Designing a minibinder for UDP-N-acetylglucosamine acyltransferase

One arginine stands out on the target, acyl-[acyl-carrier-protein]--UDP-N-acetylglucosamine O-acyltransferase: it projects from a helix into a cluster of aromatic and acidic side chains on the starting 89-residue minibinder. All structures here are computed, and each outcome reflects a model's rating of the interface, with nothing measured.

The target sequence: MDSTAAPAIHPTAIVDPAARVGADVRIGPYSIVGPDVDLGEGVVLHAHVVVGGRTSIGARTQIFPFASIGLPPQDLKFKGEESRLVIGADNVIREHVTMNPGTEGGGLLTQVGDNCLFMVGSHVAHDCRIGNRVILANNATLAGHVVVEDFAILGGLSAVHQFCRIGRHAMIGGMSAVDQDVIPYGLVMGERAHLNGLNLIGLKRRGYDRAAMRALRAAFDALFEDQGTLAERLAEIAAAHGDVPVVRELVDFVRNDASRGLCHPRPEERSQDRRAGRDSAGDAGDEG

The starting binder: DDFDDPDFDWDFEDGKFTDGEARDLLNIFKFFRDLMQFIDVEPPFREYFLEVGGRYEDAYERGEVTLELFKEMFRALMNMDRRVDAAKS

Here is the predicted structure of the unmutated complex.
């Protein structure tokens, strides 16, 4: 196959003549492309791929066998309204992945950014908004209206309940059920998801130094204290640490119109800490 | 592969780390250990990563994480994150 030629469409593929097929697109055997589909430059549909609905797919995105992209939502209220699925560039969408368009109740749009990896069997329900460089590992499942911000990683067989927001660089542990918003850089684990700490690696990757990380830790601890209202705690956090960009991001995330509440740490002693390693044994560490 | 890339070092001006930081690294190690069931890394790095993480977890459970082991775990985690990031392409 000449990889520099015009679109290469296998004879067994069924591509509606109204579909828009960009330059250098490759469409493998037994794939089906509906009339309202727009395939960007260099998109690859492997064998047995279905792309339907009003779906646009950005440049160089690859879709593997048995993925079902743009078919009607499972939501029983869906009545066939004209809704969209918009998928960005440079994504990898593995076998058996399913993605649904939006519904009238969610603004008629499901959106996926760029450079994401959707591993085997993962699901993006109606009206989800997924940022860039996100990973959904095998069989990770998003219910409707879920927001997943840039760089988040959802572990295998995890599930996110409708209307939840997963913050930037959050890590969702495998087999976790998430039914509340996860703060940016939050690390979530457990069958019933609870915050187990902060993604220090994500903070380092975004260029934050240790002082910024410690400010975020202090903000995290203050946010989940028993005293005061949430609004009072946020005001105190902003006053103490609001000059740190990641703390401002946290405060803004919490203040945004969230219907689900926040994923919390497990109920434990708030002052629990553990001494640092042997090299620092002479100094008592206080931790958030 | 350069498992000891100093660009991944974290500044430790006071020569210590907190229990929260140590716990975060342990939990990130567990996260990536589980994620490796789905995202392959080359066998020499996998062996290195699991060996460092194993020693780290054992030391953490005994309250014996040294600064040097903390740094080693941090570098291993940064290296794993880079490999996971590359899997998106």
């Amino acid at each position: 196959m000449d990889s520099t030629a015009a679109p290469a469409i296998h004879p067994t593929a069924i591509v509606d003549p109204a579909a828009r097929v960009g330059a250098d697109v490759r469409i493998g055997p037994y794939s089906i492309v509906g009339p309202d589909v727009d395939l960007g430059e260099g998109v690859v549909l492997h064998a047995h791929v279905v792309v339907g609905g009003r779906t646009s797919i950005g440049a160089r995105t690859q879709i593997f066998p048995f993925a079902s992209i743009g078919l009607p939502p499972q939501d029983l209220k869906f009545k066939g309204e004209e809704s969209r699925l918009v998928i960005g560039a440079d994504n990898v969408i593995r076998e058996h992945v399913t993605m649904n368009p939006g519904t009238e109740g969610g603004g008629l749009l499901t959106q996926v950014g760029d450079n994401c990896l959707f591993m085997v069997g993962s699901h993006v329900a109606h009206d989800c908004r997924i940022g860039n460089r996100v990973i959904l590992a095998n069989n990770a499942t998003l219910a409707g209206h879920v927001v997943v911000e840039d760089f988040a990683i959802l572990g295998g067989l995890s599930a996110v309940h409708q209307f939840c927001r997963i913050g930037r660089h959050a890590m969702i542990g495998g087999m976790s059920a998430v039914d509340q918003d996860v703060i940016p850089y939050g690390l979530v684990m457990g069958e019933r998801a609870h915050l187990n700490g902060l993604n220090l690696i994500g903070l380092k990757r975004r260029g934050y130094d240790r002082a910024a990380m410690r400010a975020l830790r202090a903000a995290f601890d203050a946010l989940f204290e028993d005293q005061g209202t949430l609004a009072e705690r946020l005001a105190e956090i902003a006053a103490a640490h609001g000059d740190v960009p990641v703390v401002r991001e946290l405060v803004d995330f919490v203040r945004n119109d969230a219907s689900r509440g926040l994923c919390h740490p497990r109920p434990e002693e708030r002052s629990q800490d553990r001494r640092a390693g042997r090299d620092s044994a002479g100094d008592a560490g206080d931790e958030g | 592969d350069d498992f000891d890339d100093p660009d991944f070092d974290w500044d430790f001006e006071d020569g210590k780390f907190t229990d929260g930081e140590a716990r975060d690294l342990l939990n990130i190690f567990k996260f990536f250990r589980d994620l490796m069931q789905f995202i392959d890394v080359e066998p020499p790095f996998r062996e290195y990563f699991l060996e460092v993480g194993g020693r780290y977890e054992d030391a953490y459970e005994r309250g014996e994480v040294t600064l040097e082991l903390f740094k080693e775990m941090f570098r291993a985690l940064m290296n794993m994150d880079r490999r996971v990031d590359a899997a998106k392409s």

That arginine is Arg210, and it meets the binder's opening loop. The binder's first helix runs from the target's Arg217 across a hydrophobic patch around Met171, while its third helix lies against Ile201 and reaches Arg133. Below, residues numbered under 90 belong to the binder and all others to the target. Each trial alters the baseline, the best design so far.

What happens on changing aspartate 24 to tryptophan, isoleucine 39 to tyrosine, leucine 67 to asparagine and methionine 78 to aspartate? Predicted binding is reduced. In the first helix, Asp24 forms a salt bridge with Arg217 and a hydrogen bond to the Leu198 backbone. Tryptophan reaches Phe220 but makes neither bond. Tyr39 loses Ile135, Asp78 largely withdraws from Ile201, Lys204 and Arg205, and position 67 lies outside the interface. The lost polar bonds are a plausible cause, though the swaps cannot be separated.

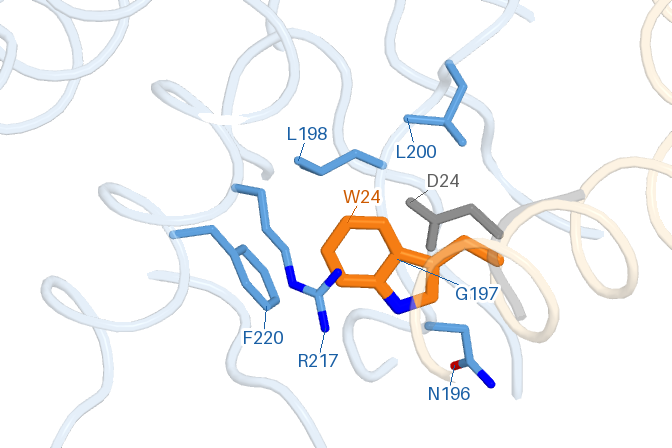
Aspartate 24 to tryptophan near Leu198, Arg217 and Phe220, with the old side chain gray, the new one orange and target residues blue. Throughout, dashed lines are the polar contacts of just the one model drawn; the text follows the consensus of the predictions, so the two can differ.

Does phenylalanine 17 to tryptophan, in the opening loop, make a difference? Predicted binding is essentially unchanged. Either ring only grazes Arg210, so the larger one adds little. Asp14 loses its salt bridge to Arg214 at no evident cost, and the baseline stays.

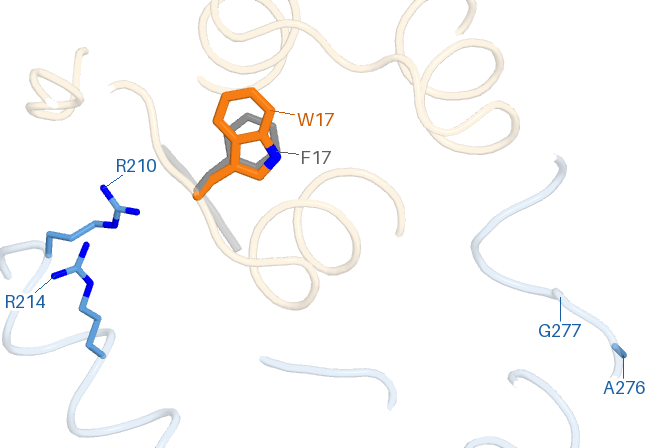
Phenylalanine 17 to tryptophan, with Arg210 and Arg214.

How about threonine 18 to isoleucine, glutamate 21 to alanine, phenylalanine 32 to tryptophan and glutamate 68 to tyrosine? This design ranks lower. Glu21, in the first helix, pairs with Arg210 and Arg214 and rests against Leu200. Alanine has neither the charge nor the reach, which may be why the binder shifts and Asp14 and Lys16 release Arg210. Trp32 gains Ile153, while Ile18 and Tyr68 make no lasting contact.

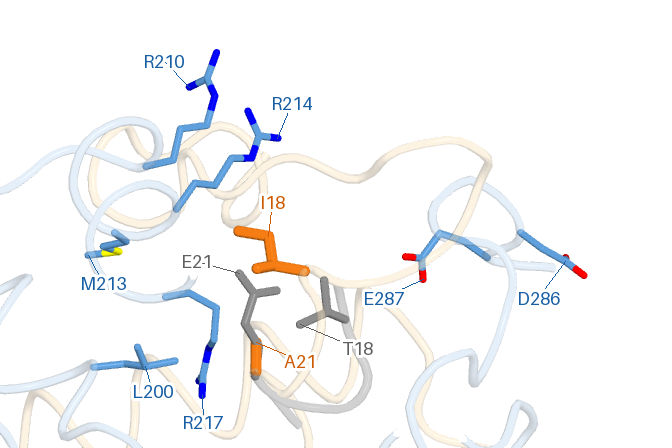
Glutamate 21 to alanine and threonine 18 to isoleucine, with Leu200, Arg210 and Arg214.

What follows from lysine 16 to histidine, aspartate 24 to leucine, glutamate 64 to leucine and aspartate 81 to tryptophan? The combination is predicted to weaken binding. Leu24 keeps the aspartate's packing but loses its bonds to Leu198 and Arg217. In the third helix, Trp81 gains Phe151 and His169 but gives up a salt bridge to Arg205. His16 preserves the backbone bond to Arg210, and Leu64 hardly meets the target. Added hydrophobic surface seems a poor substitute for paired charges here.

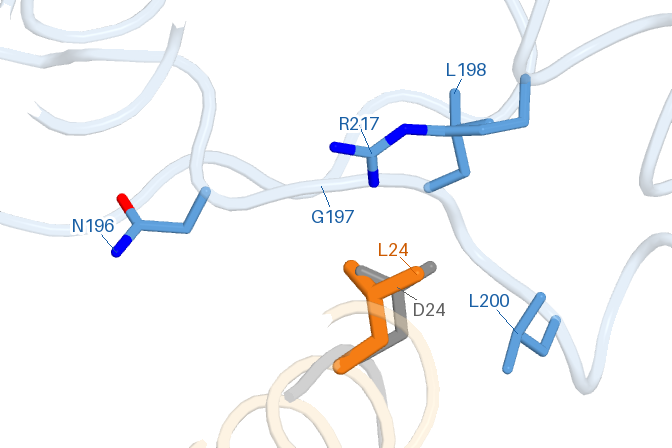
Aspartate 24 to leucine, with Leu198, Leu200 and Arg217.

At the end of the third helix, what comes of alanine 87 to leucine and lysine 88 to threonine? The design is expected to be a stronger binder. Leucine settles against Leu117, which alanine only brushes. Lys88 puts a positive charge beside Arg133, whereas threonine removes that repulsion and hydrogen bonds with the arginine. Either swap could be responsible, and both enter the baseline.

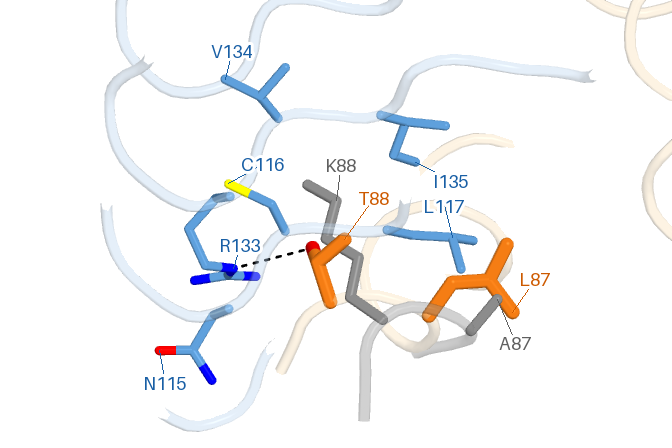
Lysine 88 to threonine and alanine 87 to leucine, with Leu117, Arg133 and Ile135.

Where do aspartate 11 to asparagine, phenylalanine 31 to isoleucine, phenylalanine 74 to alanine and threonine 88 to tryptophan lead? The design comes out far behind in the prediction. Phe31 sits in the hydrophobic patch, and the smaller isoleucine loses Ile153 and Ile172. Ala74, in the third helix, no longer covers Ile201 and Lys204. Trp88 spreads onto Asn115 and Leu117 but drops the hydrogen bonds to Arg133, while position 11 stays marginal. The losses at separate sites probably add up.

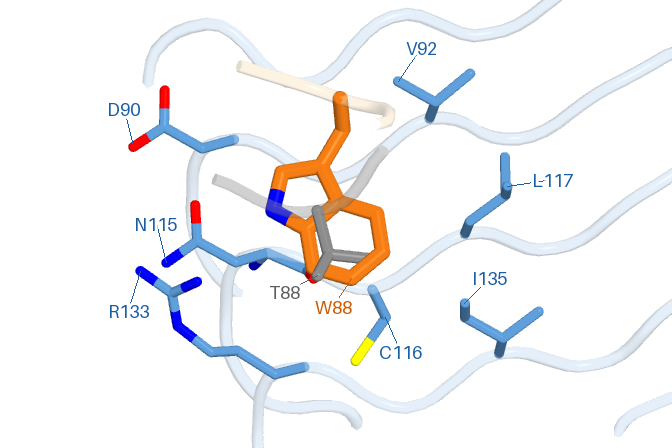
Threonine 88 to tryptophan, with Asn115, Leu117, Arg133 and Ile135.

What of lysine 16 to isoleucine, aspartate 19 to phenylalanine, glycine 63 to arginine and methionine 78 to asparagine? The design ranks about level with the baseline, which is retained. Position 16 bonds to Arg210 through its backbone, which isoleucine can also do, and positions 19 and 63 stay clear of the target. Asn78 gives up most of methionine's contact with Ile201, Lys204 and Arg205, suggesting that this packing is dispensable.

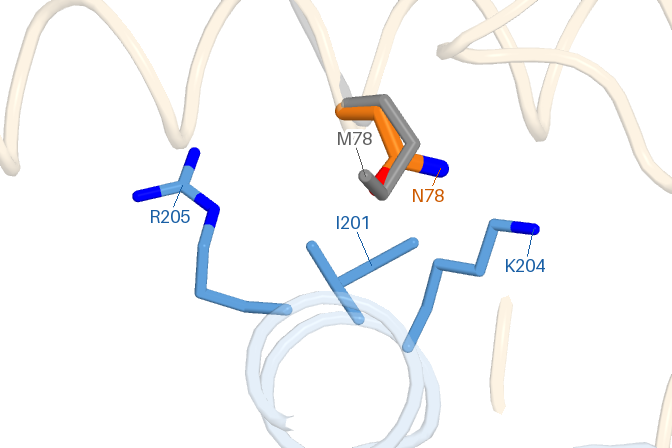
Methionine 78 to asparagine, with Ile201, Lys204 and Arg205.

How does asparagine 27 to glycine, in the first helix, fare? Predicted binding is improved, and the swap is carried forward. Asparagine rests on Leu187 and hydrogen bonds to the Asn196 backbone, while glycine scarcely reaches either. Elsewhere Trp10 gains Lys204 and Ile28 loses Leu187. These contacts do not explain the gain, although removing a side chain might let the helix settle more comfortably.

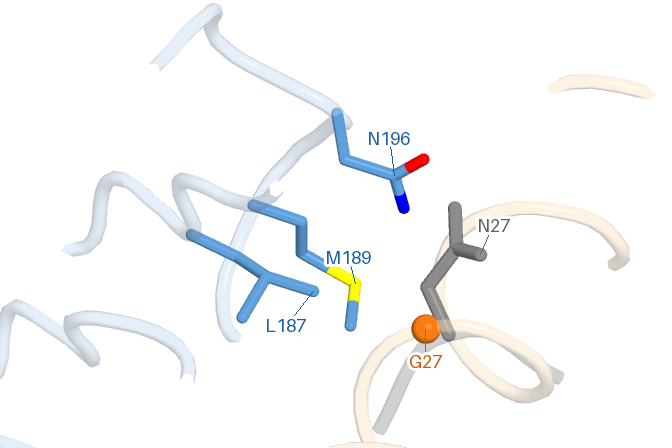
Asparagine 27 to glycine, with Leu187, Met189 and Asn196.

What do threonine 18 to lysine, glutamate 21 to aspartate, aspartate 24 to leucine and lysine 30 to glutamate bring? The result is expected to be a weaker binder. The shorter Asp21 leaves Arg210, Arg214 and Leu200 and pairs with Arg217, which Leu24 cannot hold. The binder shifts and Lys16 loses its bond to Arg210, while positions 18 and 30 remain peripheral. An acid's length and placement appear to matter along with its charge.

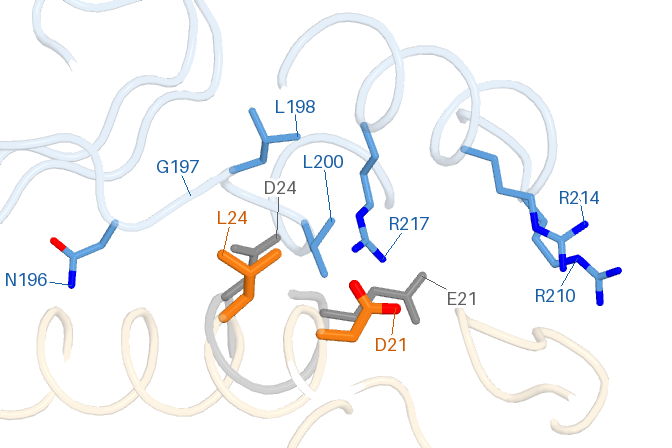
Aspartate 24 to leucine and glutamate 21 to aspartate, with Arg210, Arg214 and Arg217.

What is the effect of glutamate 21 to leucine, leucine 25 to tryptophan, phenylalanine 31 to methionine and arginine 82 to glutamate? Predicted binding is sharply reduced. Leu21 loses all of the glutamate's contacts, and the opening loop loosens from Arg210 and Met213. Met31 stays in the patch but exchanges Ile153 for Val188. Trp25 finds no partner, and neither does Glu82, although it removes a positive charge near Arg205. Positions 21 and 31 are the likeliest causes.

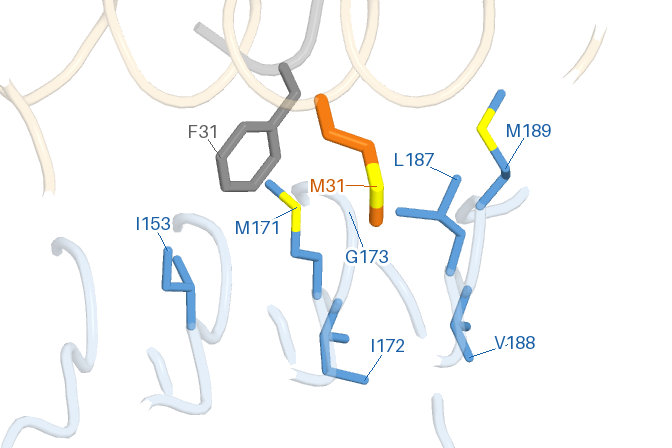
Phenylalanine 31 to methionine, with Ile153, Met171, Leu187 and Val188.

What about phenylalanine 12 to tryptophan together with phenylalanine 31 to alanine? The pair ranks lower. In the opening loop, Trp12 lies against Arg210 just as phenylalanine does. Ala31, however, all but vacates the patch formed by Ile153, Met171, Ile172, Gly173 and Leu187, and the binder moves. The missing ring is the more probable explanation.

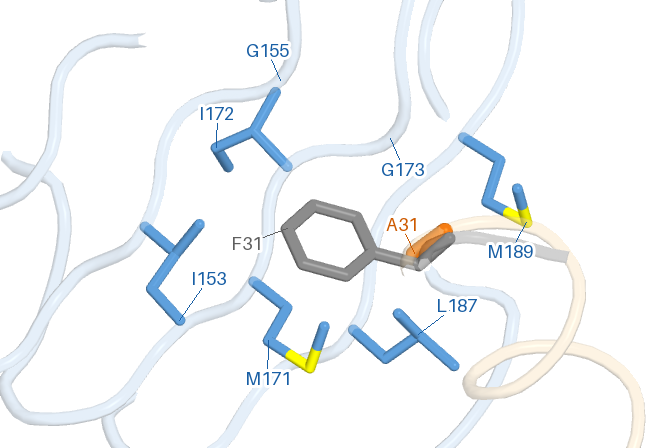
Phenylalanine 31 to alanine, with Ile153, Met171, Ile172 and Leu187.

And phenylalanine 12 to leucine on its own? Predicted binding holds about steady, so the baseline stands. Leucine also packs against Arg210, and Trp10 slips off Lys204 without apparent penalty. Position 12 does not seem to need an aromatic ring.

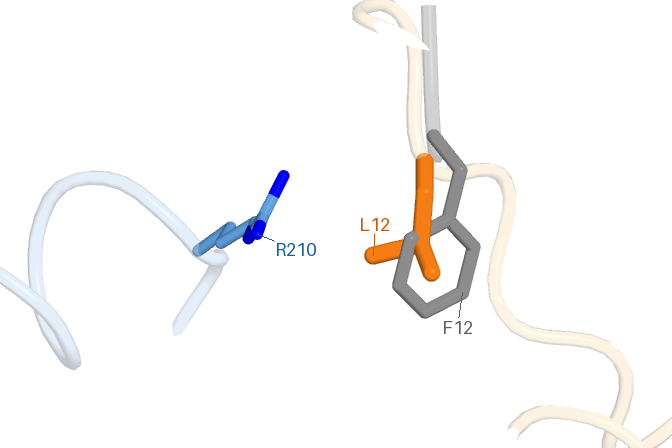
Phenylalanine 12 to leucine, with Arg210.

In the third helix, how do phenylalanine 74 to methionine and threonine 88 to glutamine turn out? They come out behind in the prediction. Methionine keeps Ile201 but loses Lys204, against which the flat ring lies. Glutamine bonds to the backbone of Asn115, Arg133 and Val134 in place of threonine's bonds to Arg133. Either swap may be the cause, and reaching more polar partners is evidently no guarantee of a better prediction.

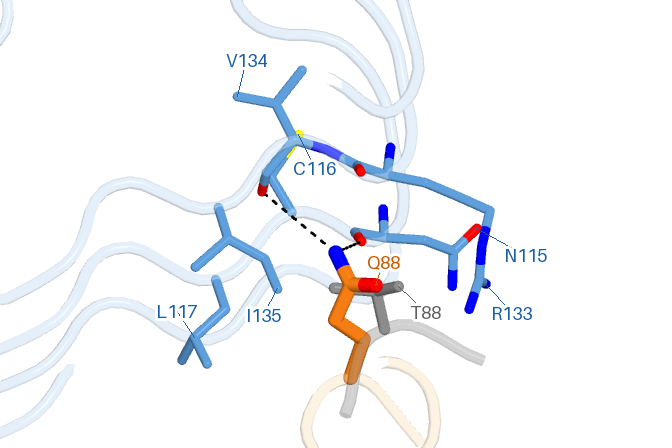
Threonine 88 to glutamine, with Asn115, Arg133 and Val134.

What results from glutamate 13 to aspartate, glycine 20 to serine, arginine 23 to lysine and phenylalanine 38 to leucine? They are predicted to strengthen binding, and all join the baseline. In the first helix, Ser20 packs against Arg217 where glycine offers a backbone bond, and Leu25 closes on Leu200. Lys23 loses a hydrogen bond to Asn196 but no longer holds a positive charge close to Arg217. Leu38 keeps Asn138 while leaving Met119 and Gly156, and Asp13 makes no contact. Relief of repulsion may help, but no swap can be credited alone.

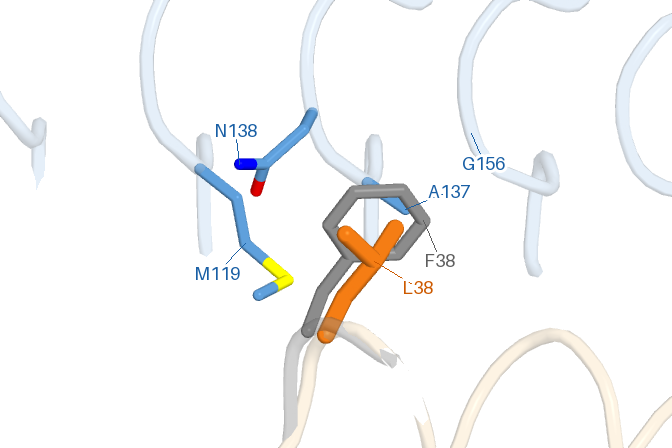
Phenylalanine 38 to leucine, with Met119, Asn138 and Gly156.

How does the design respond to aspartate 19 to asparagine, glutamate 21 to arginine, leucine 35 to asparagine and leucine 77 to isoleucine? It ranks far lower. Arg21 brings positive charge to an arginine-rich helix and forfeits the salt bridge to Arg210. The binder shifts, and Trp10 and Phe12 both leave that arginine. Asn35 gains a bond to the Gly156 backbone, Ile77 keeps Ile201, and Asn19 touches nothing. The charge reversal is the leading suspect.

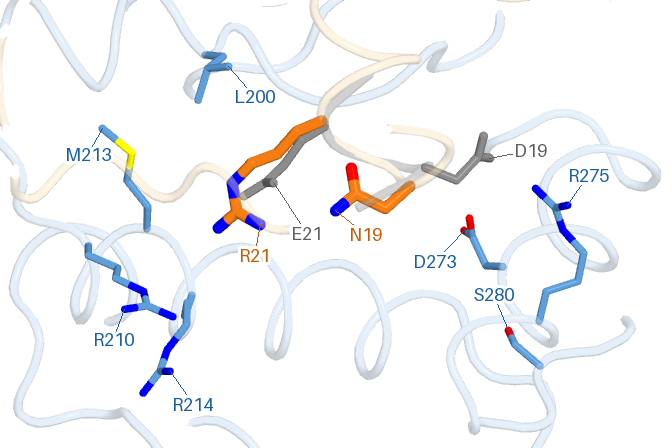
Glutamate 21 to arginine and aspartate 19 to asparagine, with Arg210, Met213 and Arg214.

Does phenylalanine 8 to isoleucine, in the opening loop, matter? Predicted binding is much the same, and the swap is not kept. Phenylalanine only skims Lys204 and isoleucine makes no lasting contact, so there seems little to lose, even though Leu25 drifts from Leu200.

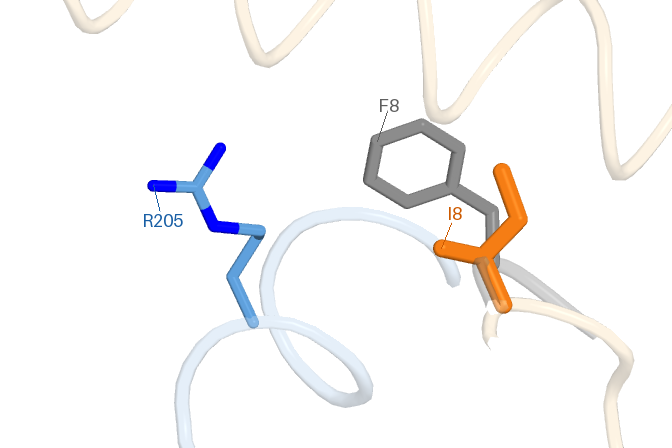
Phenylalanine 8 to isoleucine, with Arg205.

The best design overall carries Asp13, Ser20, Lys23, Gly27, Leu38, Leu87 and Thr88. It ranks far above the start, and its interface is predicted with confidence.

Its sequence: DDFDDPDFDWDFDDGKFTDSEAKDLLGIFKFFRDLMQLIDVEPPFREYFLEVGGRYEDAYERGEVTLELFKEMFRALMNMDRRVDALTS

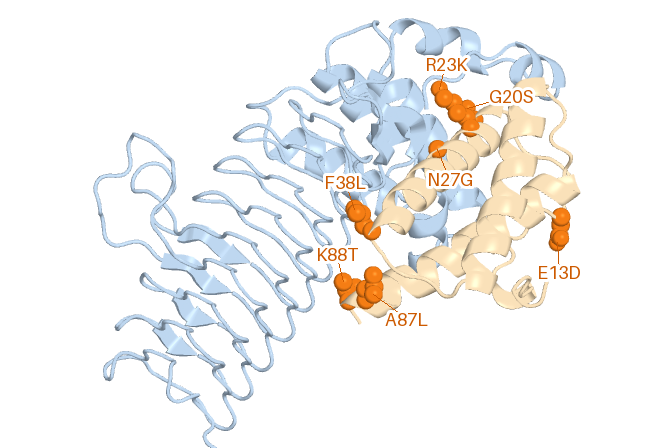
The final complex, with the target pale blue, the binder pale orange and side chains that differ from the start as orange spheres.

For this target, the predictions favor acids facing the arginines: glutamate at 21 for Arg210 and aspartate at 24 for Arg217 and the Leu198 backbone, supported by Asp14, Asp81 and Asp85. They favor phenylalanine at 31 in the Met171 patch and at 74 against Ile201 and Lys204, with Trp10, Ile28 and Leu77 supplying further packing. They also favor glycine over asparagine at 27, and leucine at 87 beside Leu117 together with a small, uncharged threonine at 88 beside Arg133. Positions 8, 12, 16, 17 and 78 appear tolerant.

The predictions argue against placing positive charge near the target's arginines, replacing the acids at 21 and 24 with hydrophobic residues, shortening Glu21, or giving up the rings at 31 and 74. Most of these lessons come from swaps made in groups, so they are inferences, firmest where the same pattern recurs.